A phenylalanine set among acidic residues is the most distinctive feature of this site on Immunity protein 22, a bacterial protein.

The target, numbered along the chain shown: MEGTSRVSVWLGSFDNEEQLNAYVEEQFDEEGNVSSAFMRDFGIDFIDSQFQEVLFSRELKRDDIAPASYSESFLDEIAVDFSRYNSLILLYNFSYDKTVDRVGRLAFIGVYDYTIGE

That phenylalanine is the target's F28, on a strand, with E25, E26, D29, E30 and E31 close by in sequence. The rest of the site mixes oily and aromatic residues (F51, Y70, Y92, Y114, I116) with polar ones such as D48, Q50 and S69. A binder therefore meets greasy patches and negative charge side by side.

The binder is a 93-residue helical minibinder, and the changes below fall on its third and fourth helices.

The starting binder: SKEEVLEFVKNSDNPEYRELYEQYEELEELQEELLREIEKAEEPRAYLMSKVSEFADKFKDLEKRAFHVDPRVAYVFMMVKRERIKELFRAAQ

Backbone model:
């Protein structure tokens, strides 16, 4: 499809899973355009090519992230201590251009290649 | 194309693809029902706003399941979802 198999990664700290879910919850304007507080904070406006996975765990570990789609192909490339965070946001088939590094306690970590199956 | 992918999924010998297509058909039926209810509503926009999040969530479940089968199919479902939601908003105006 859009060619490159890329995933953009954010890590952060939220008070609980409900707060994280509310942050990424889709909101519709009067014309049916979609955004979320997350998308607005990071200036993300690619509305038809995003696939999002979100994980909350009070102590984020690699075993918590392992169930994320195709994670075995990119987790080792992420050189960050996950235990410092409780929240993970993944945008598949999207390469964030690092317009905004951080909003509050949520930080953009990087863009990684992933491989589909095999 | 979007149409080619949907036709492939519809006619697949793989039961995973057929299950995705069945769920997709259920969502298309829900879309048509919502359009009919919007047409009859005294306040169409208020009605739509009461339903759109649930509809979107059900479609996202299809997208997530599809992503673990074939990301190309998941992408097509994402495009269809956005088109269907825009159609609902147009109908409510």
């Amino acid at each position: 499809m859009e060619g490159t198999s890329r995933v953009s990664v954010w890590l952060g700290s939220f008070d609980n899973e409900e707060q994280l879910n509310a942050y990424v919850e889709e909101q519709f304007d009067e014309e049916g355009n979609v955004s979320s507080a997350f998308m607005r904070d990071f200036g993300i406006d690619f509305i038809d090519s995003q696939f999002q996975e979100v994980l909350f765990s009070r102590e984020l570990k690699r075993d918590d992230i392992a169930p994320a789609s195709y994670s075995e192909s990119f987790l080792d490339e992420i050189a960050v201590d996950f235990s410092r965070y409780n929240s993970l946001i993944l945008l598949y088939n999207f390469s964030y251009d690092k317009t905004v590094d951080r909003v509050g306690r949520l930080a953009f970590i990087g863009v990684y290649d992933y491989t589909i199956g095999e | 194309s979007k149409e080619e992918v949907l036709e492939f999924v519809k006619n697949s010998d793989n039961p995973e693809y057929r299950e995705l297509y069945e769920q997709y058909e259920e969502l298309e039926e829900l879309q048509e029902e919502l359009l009919r209810e919007i047409e009859k509503a005294e306040e169409p926009r208020a009605y739509l706003m009461s339903k759109v999040s649930e509809f979107a969530d059900k479609f996202k479940d299809l997208e997530k399941r599809a992503f673990h089968v074939d990301p190309r199919v998941a992408y097509v479902f994402m495009m269809v979802k956005r088109e269907r939601i825009k159609e609902l908003f147009r109908a409510a105006q």

Everything here is computed: a structure prediction model supplies the poses, and each verdict on binding reflects how that model rates the interface of the variant, not a measurement. For the starting binder the model finds no dependable placement on the target, so the first comparisons have no trustworthy contacts behind them.

Trial 1 makes three changes to the starting binder: F67R late in helix 3, and Y75R and F89I in helix 4. The predicted effect is unfavorable for binding, and the starting binder remains the running best. No reliable contacts exist before or after, so the structure cannot say which change matters. One plausible reason is the loss of three aromatic side chains, two of them to charged arginines, from a binder whose target offers aromatic partners.

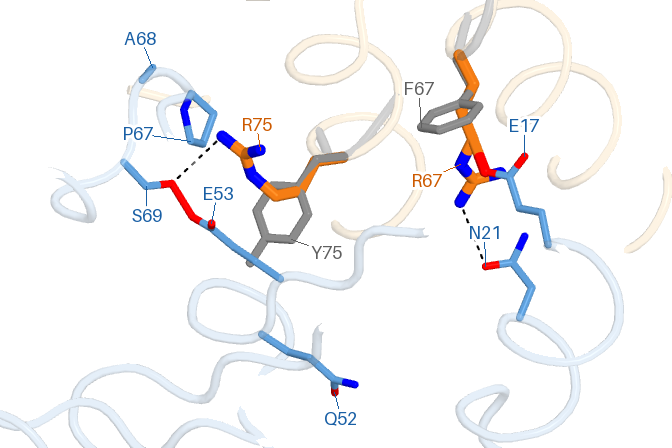
Close-up of F67R and Y75R, with the old binder laid onto the new pose; old side chains are gray, new ones orange, and the target's residues, including E53, P67 and S69, blue. Throughout, dashed lines are the polar contacts of just the one model drawn; the discussion ignores those that don't recur across predictions.

Trial 2 changes the binder by V52F in helix 3 and by V76P and F89W in helix 4. What follows for predicted binding is impairment, and the running best is unchanged. Again there is no reliable pose on either side. V76P is a likely contributor, since proline fits poorly within a helix, but the three changes come together and none can be singled out.

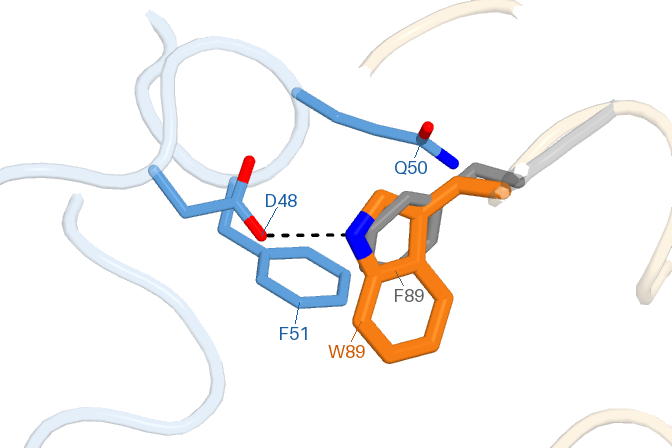
Close-up of F89W, with the old binder laid onto the new pose, near the target's D48, Q50 and F51.

Trial 3 introduces A56K and E63I in helix 3 and M78V in helix 4. With these in place, the target is predicted to be engaged worse than by the running best, which stays as it was. The contacts are too uncertain to explain this. A56K does put a long, charged chain where a very small one sat, which may be hard to accommodate, but that is only a guess from size.

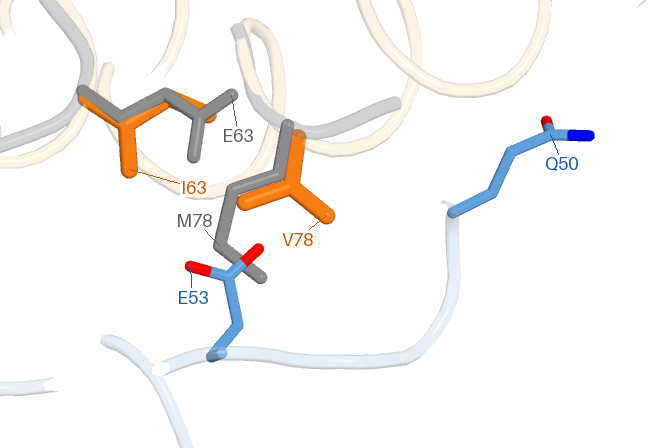
Close-up of M78V and E63I, with the old binder laid onto the new pose, near the target's Q50 and E53.

Trial 4 stays within helix 4: R82Q, K86V and F89S. With them, the binder likely ranks below the running best, so the starting binder is kept once more. No dependable contact is available to account for the result. The set removes two positive charges and an aromatic ring, and against a target this rich in acids, losing positive charge probably does not help.

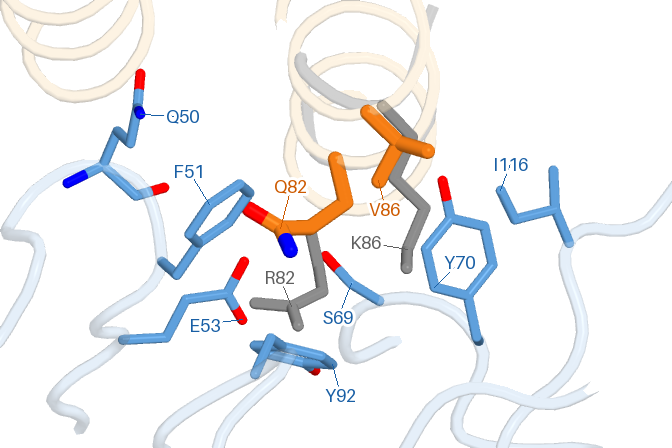
Close-up of R82Q and K86V, with the old binder laid onto the new pose, near the target's F51, Y70, Y92 and I116.

Trial 5 combines K64E in helix 3 with Y75E and F89Y in helix 4. With these introduced, the predicted affinity of the binder for the target falls, and the running best does not move. The pose is still unreliable. Two new glutamates facing an acidic target may well repel it, though the contribution of F89Y, which keeps the ring and adds a hydroxyl, cannot be separated from theirs.

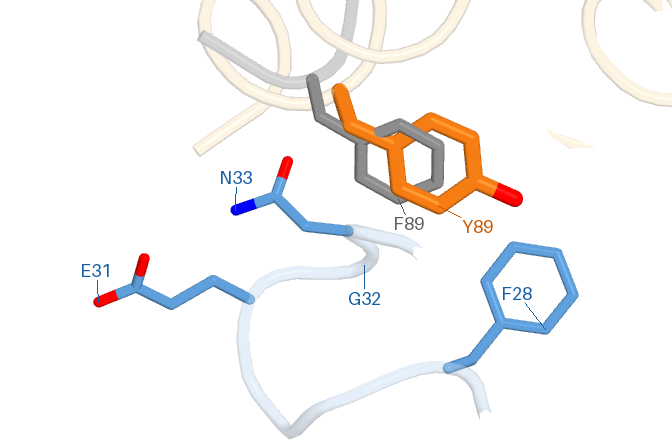
Close-up of F89Y, with the old binder laid onto the new pose, near the target's F28, E31, G32 and N33.

Trial 6 is a single change, E63D in helix 3. Its predicted effect is neutral for binding, and the starting binder is retained. The model gives no firm contact for either side chain. Aspartate keeps glutamate's negative charge and is only slightly shorter, which probably explains why so little changes.

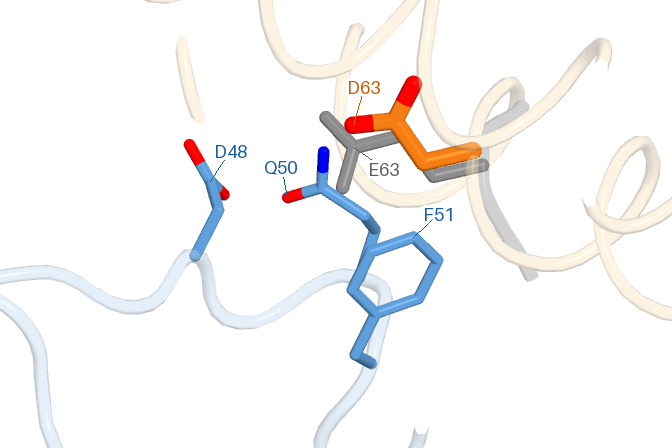
Close-up of E63D, near the target's D48, Q50 and F51.

Trial 7 changes the binder by M49R alone, in the first half of helix 3. What follows is a large predicted enhancement, and the variant becomes the running best. The methionine had no dependable contact. The arginine's side chain now hydrogen-bonds to the backbone of the target's F28, in a pose the model trusts. A positive, polar side chain plausibly suits this acidic stretch better than an oily one, and because nothing else changed, the gain belongs to this substitution.

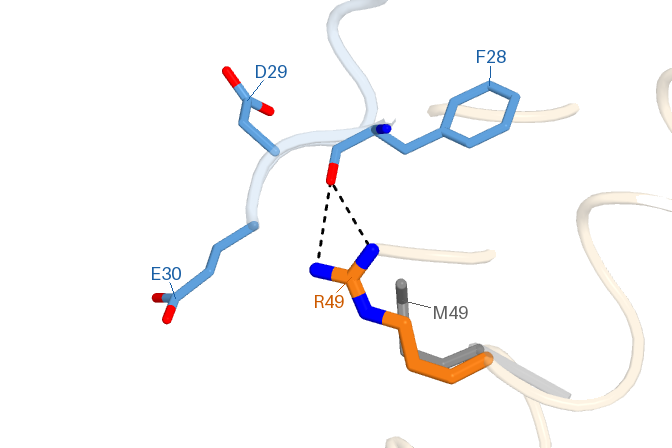
Close-up of M49R, near the target's F28, D29 and E30.

Trial 8 starts from the binder carrying R49 and adds V52Y and F67Y in helix 3 and K81T in helix 4. With these in place, the target is predicted to be engaged far worse than by the running best, so they are dropped. Before the changes, V52 rests against the target's F28, F67 covers F51, S69, Y70 and Y92 while its backbone hydrogen-bonds to Y70, and K81 forms a salt bridge with E26. Afterward the dependable pose is gone. Threonine carries no charge and cannot replace that salt bridge, a likely part of the loss, but the tyrosines may share the blame.

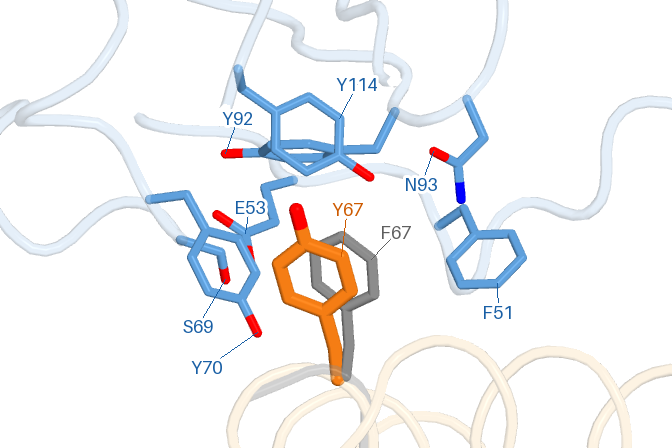
Close-up of F67Y, with the variant laid onto the earlier design's pose, near the target's F51, Y70, Y92 and Y114.

Trial 9 tests F67V in helix 3 with K81R and R82K in helix 4. With them, the binder likely ranks far below the running best, which is left as it was. The old F67 and K81 contacts are those just described, and R82 packs against the target's D48 and pairs with its charge. None survives in a reliable pose. Both helix 4 changes keep their positive charge, so the smaller, ringless valine is a reasonable suspect, though not an isolated one.

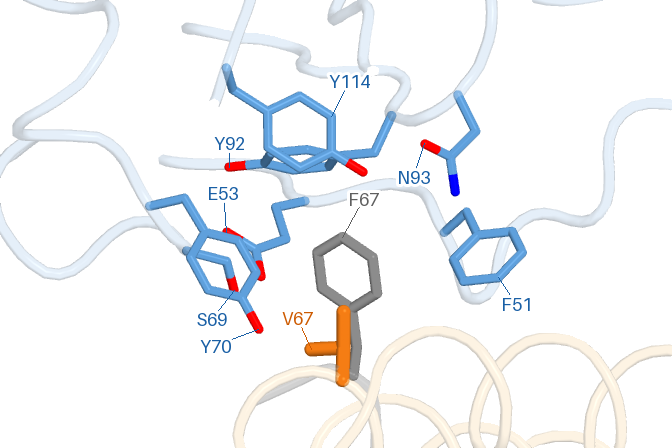
Close-up of F67V, with the variant laid onto the earlier design's pose, near the target's F51, S69, Y70 and Y92.

Trial 10 is M78Q alone, in helix 4. With it introduced, the predicted affinity of the binder for the target holds steady, and the change is not carried forward. The methionine packs against the target's Q50 and F51; the glutamine's side chain instead hydrogen-bonds to the backbone of D48 and Q50. Elsewhere, the binder's R49 gains a salt bridge with E30. Polar contacts probably make up for the lost oily packing, leaving little net difference.

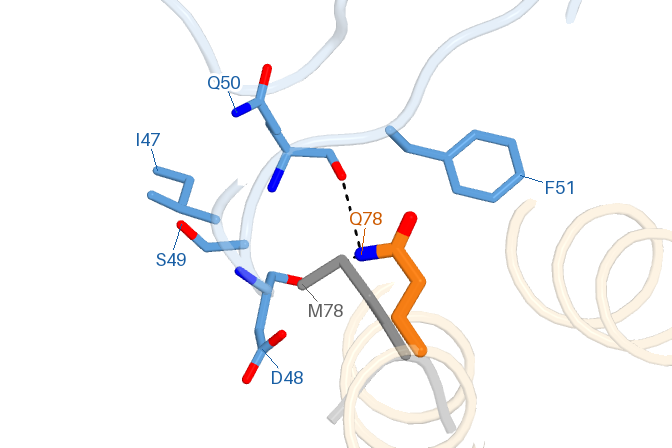
Close-up of M78Q, near the target's D48, Q50 and F51.

Trial 11 brings M78Q back together with R45L and S53K, both in helix 3. The predicted effect is favorable for binding, a plain gain, and all three changes enter the running best. Residue 45 makes only slight contact with the target's E30 as either arginine or leucine. S53 had no lasting contact, whereas K53 forms a salt bridge with E25. Q78 makes the same backbone hydrogen bonds as before, and the binder's Q93 gains one to the backbone of E30. Since M78Q alone was neutral, the improvement probably depends on the other two changes or on the combination; the new charge pair at K53 is the clearest candidate.

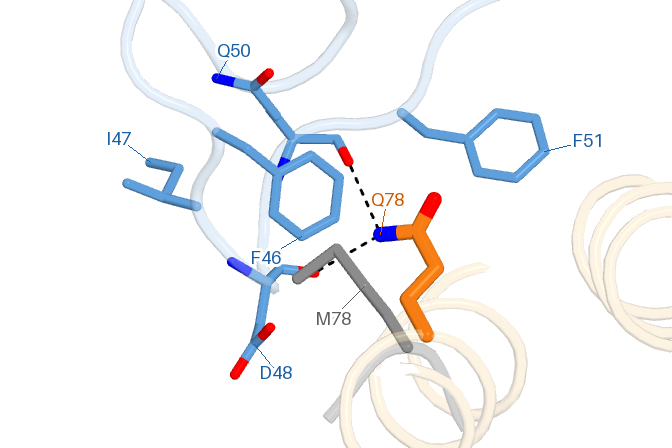
Close-up of M78Q in the combined variant, near the target's F46, D48, Q50 and F51.

Trial 12 changes the binder by R82D, K86R and F89R, all in helix 4. What follows is a large predicted impairment, and the running best stands. There, R82 packs on the target's F46 and forms a salt bridge with D48, K86 packs on G32 and hydrogen-bonds to N33, and F89 lies against F28, E30, E31 and G32. With the changes, no trustworthy pose remains. R82D sets one acid where another needs a positive partner, so repulsion is a likely factor, but the other two changes may also contribute.

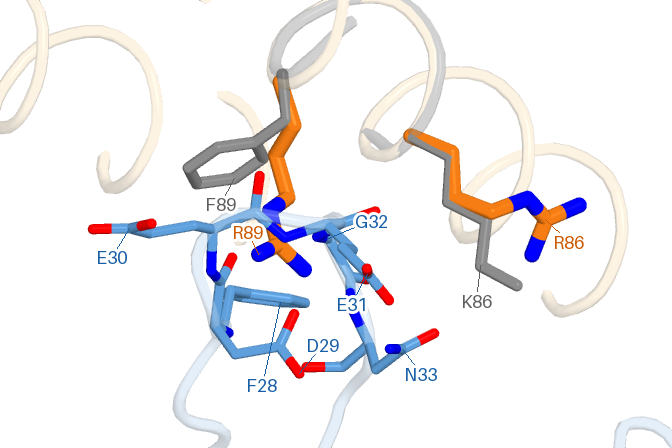
Close-up of F89R and K86R, with the variant laid onto the earlier design's pose, near the target's F28, E30, E31 and N33.

Trial 13 combines K53Q and F67L in helix 3 with K86R in helix 4. With these in place, the target is predicted to be engaged far worse than by the running best, and none is kept. K53 loses its charge, and with it the means to pair with the target's E25. F67 had been covering F51, E53, S69, Y70 and Y92; leucine is still oily but has no ring, which may matter beside those tyrosines. The pose is lost as a whole, so the damage cannot be divided among the three.

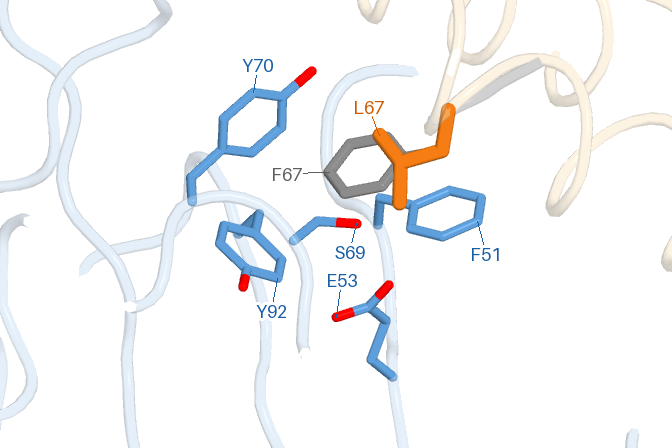
Close-up of F67L, with the variant laid onto the earlier design's pose, near the target's F51, E53, Y70 and Y92.

Trial 14 returns to position 49 with one change, R49W. With it, the binder likely ranks far below the running best, so R49 stays. In the running best's pose, the arginine touches the target's F28, D29 and E30 only lightly; the tryptophan holds no lasting contact, and the neighboring V52 also loses its packing on F28. Tryptophan is bulky and uncharged, so it probably cannot stand in for a positive side chain beside D29 and E30. Here the loss does trace to a single substitution.

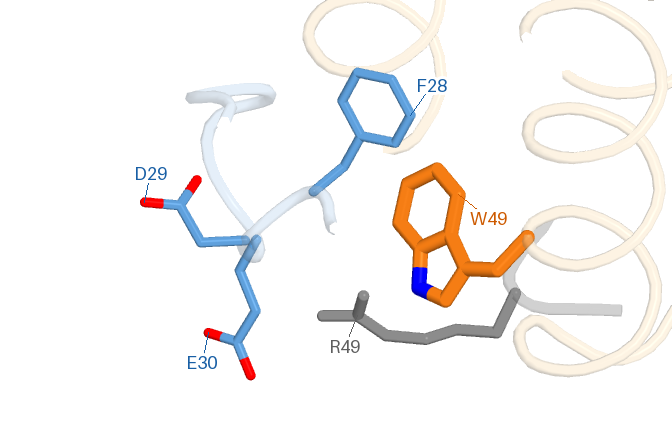
Close-up of R49W, near the target's F28, D29 and E30.

Trial 15 tries L45A and K60N in helix 3 with A74F in helix 4. With these introduced, the predicted affinity of the binder for the target falls sharply, and the running best is kept. L45 brushes the target's E30, K60 has no lasting contact, and A74 packs on F51. No reliable pose follows. Phenylalanine is much larger than the alanine it replaces against F51, so crowding is a fair suspicion, but not a proven cause.

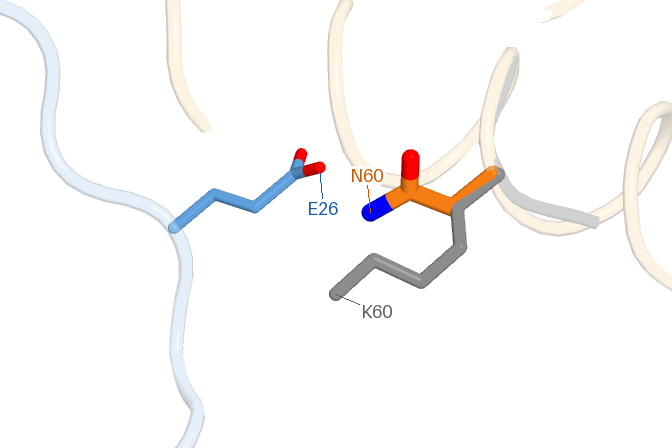
Close-up of K60N, with the variant laid onto the earlier design's pose, near the target's E26.

Trial 16 makes three changes in helix 3: D57N, E63S and H68K. The predicted effect is strongly favorable for binding, and all three join the running best. Residue 57 has no lasting contact in either form, and E63 gives up its packing on the target's F51. H68 hydrogen-bonds to S69; K68 keeps that bond and adds one to the backbone of P67. Around them, F67 reaches Y114, while Y75 and Q78 now pack on D48, though R82 loses F46. Together the changes remove two negative charges and add a positive one, which plausibly suits an acidic target, but their separate shares are unknown.

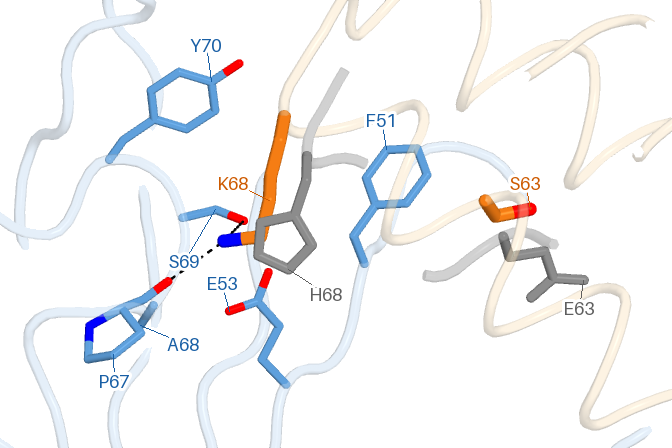
Close-up of H68K and E63S, near the target's F51, P67, S69 and Y70.

This last variant is the overall best, predicted to be far better than the starting binder, with a pose the model trusts. It carries R45L, M49R, S53K, D57N, E63S, H68K and M78Q.

The final binder: SKEEVLEFVKNSDNPEYRELYEQYEELEELQEELLREIEKAEEPLAYLRSKVKEFANKFKDLSKRAFKVDPRVAYVFQMVKRERIKELFRAAQ

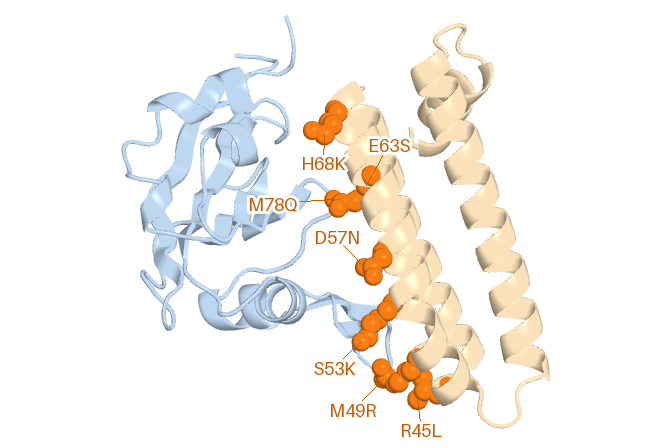
The whole final complex, with the target pale blue, the binder pale orange, and the side chains that differ from the start shown as orange spheres.

What this target wants, as far as the predictions go, is a binder that covers its oily patches with aromatic and small oily side chains and meets its acids with positive charge. The best-supported position is 49, where arginine beats both methionine and tryptophan in single changes. At 67 the predictions favor phenylalanine, which covers F51, Y70, Y92 and Y114; arginine, tyrosine, valine and leucine all appear in losing sets, though always with other changes. F89, against F28 and G32, shows the same pattern and carries the same doubt.

Positive side chains are favored at K53, K81 and R82, facing E25, E26 and D48, while K86 serves G32 and N33; swapping even one positive residue for another at 81, 82 or 86 occurs only in losing sets. K68 suits the polar edge at P67 and S69, and Q78 suits the exposed backbone at D48 and Q50, though glutamine there is neutral by itself. Small or modest oily residues at V52, A56 and A74 fit against F28 and F51, and larger replacements there appear only in losing groups. The predictions advise against adding negative charge on this face, placing proline within helix 4, or trading R49 for a bulky, uncharged ring.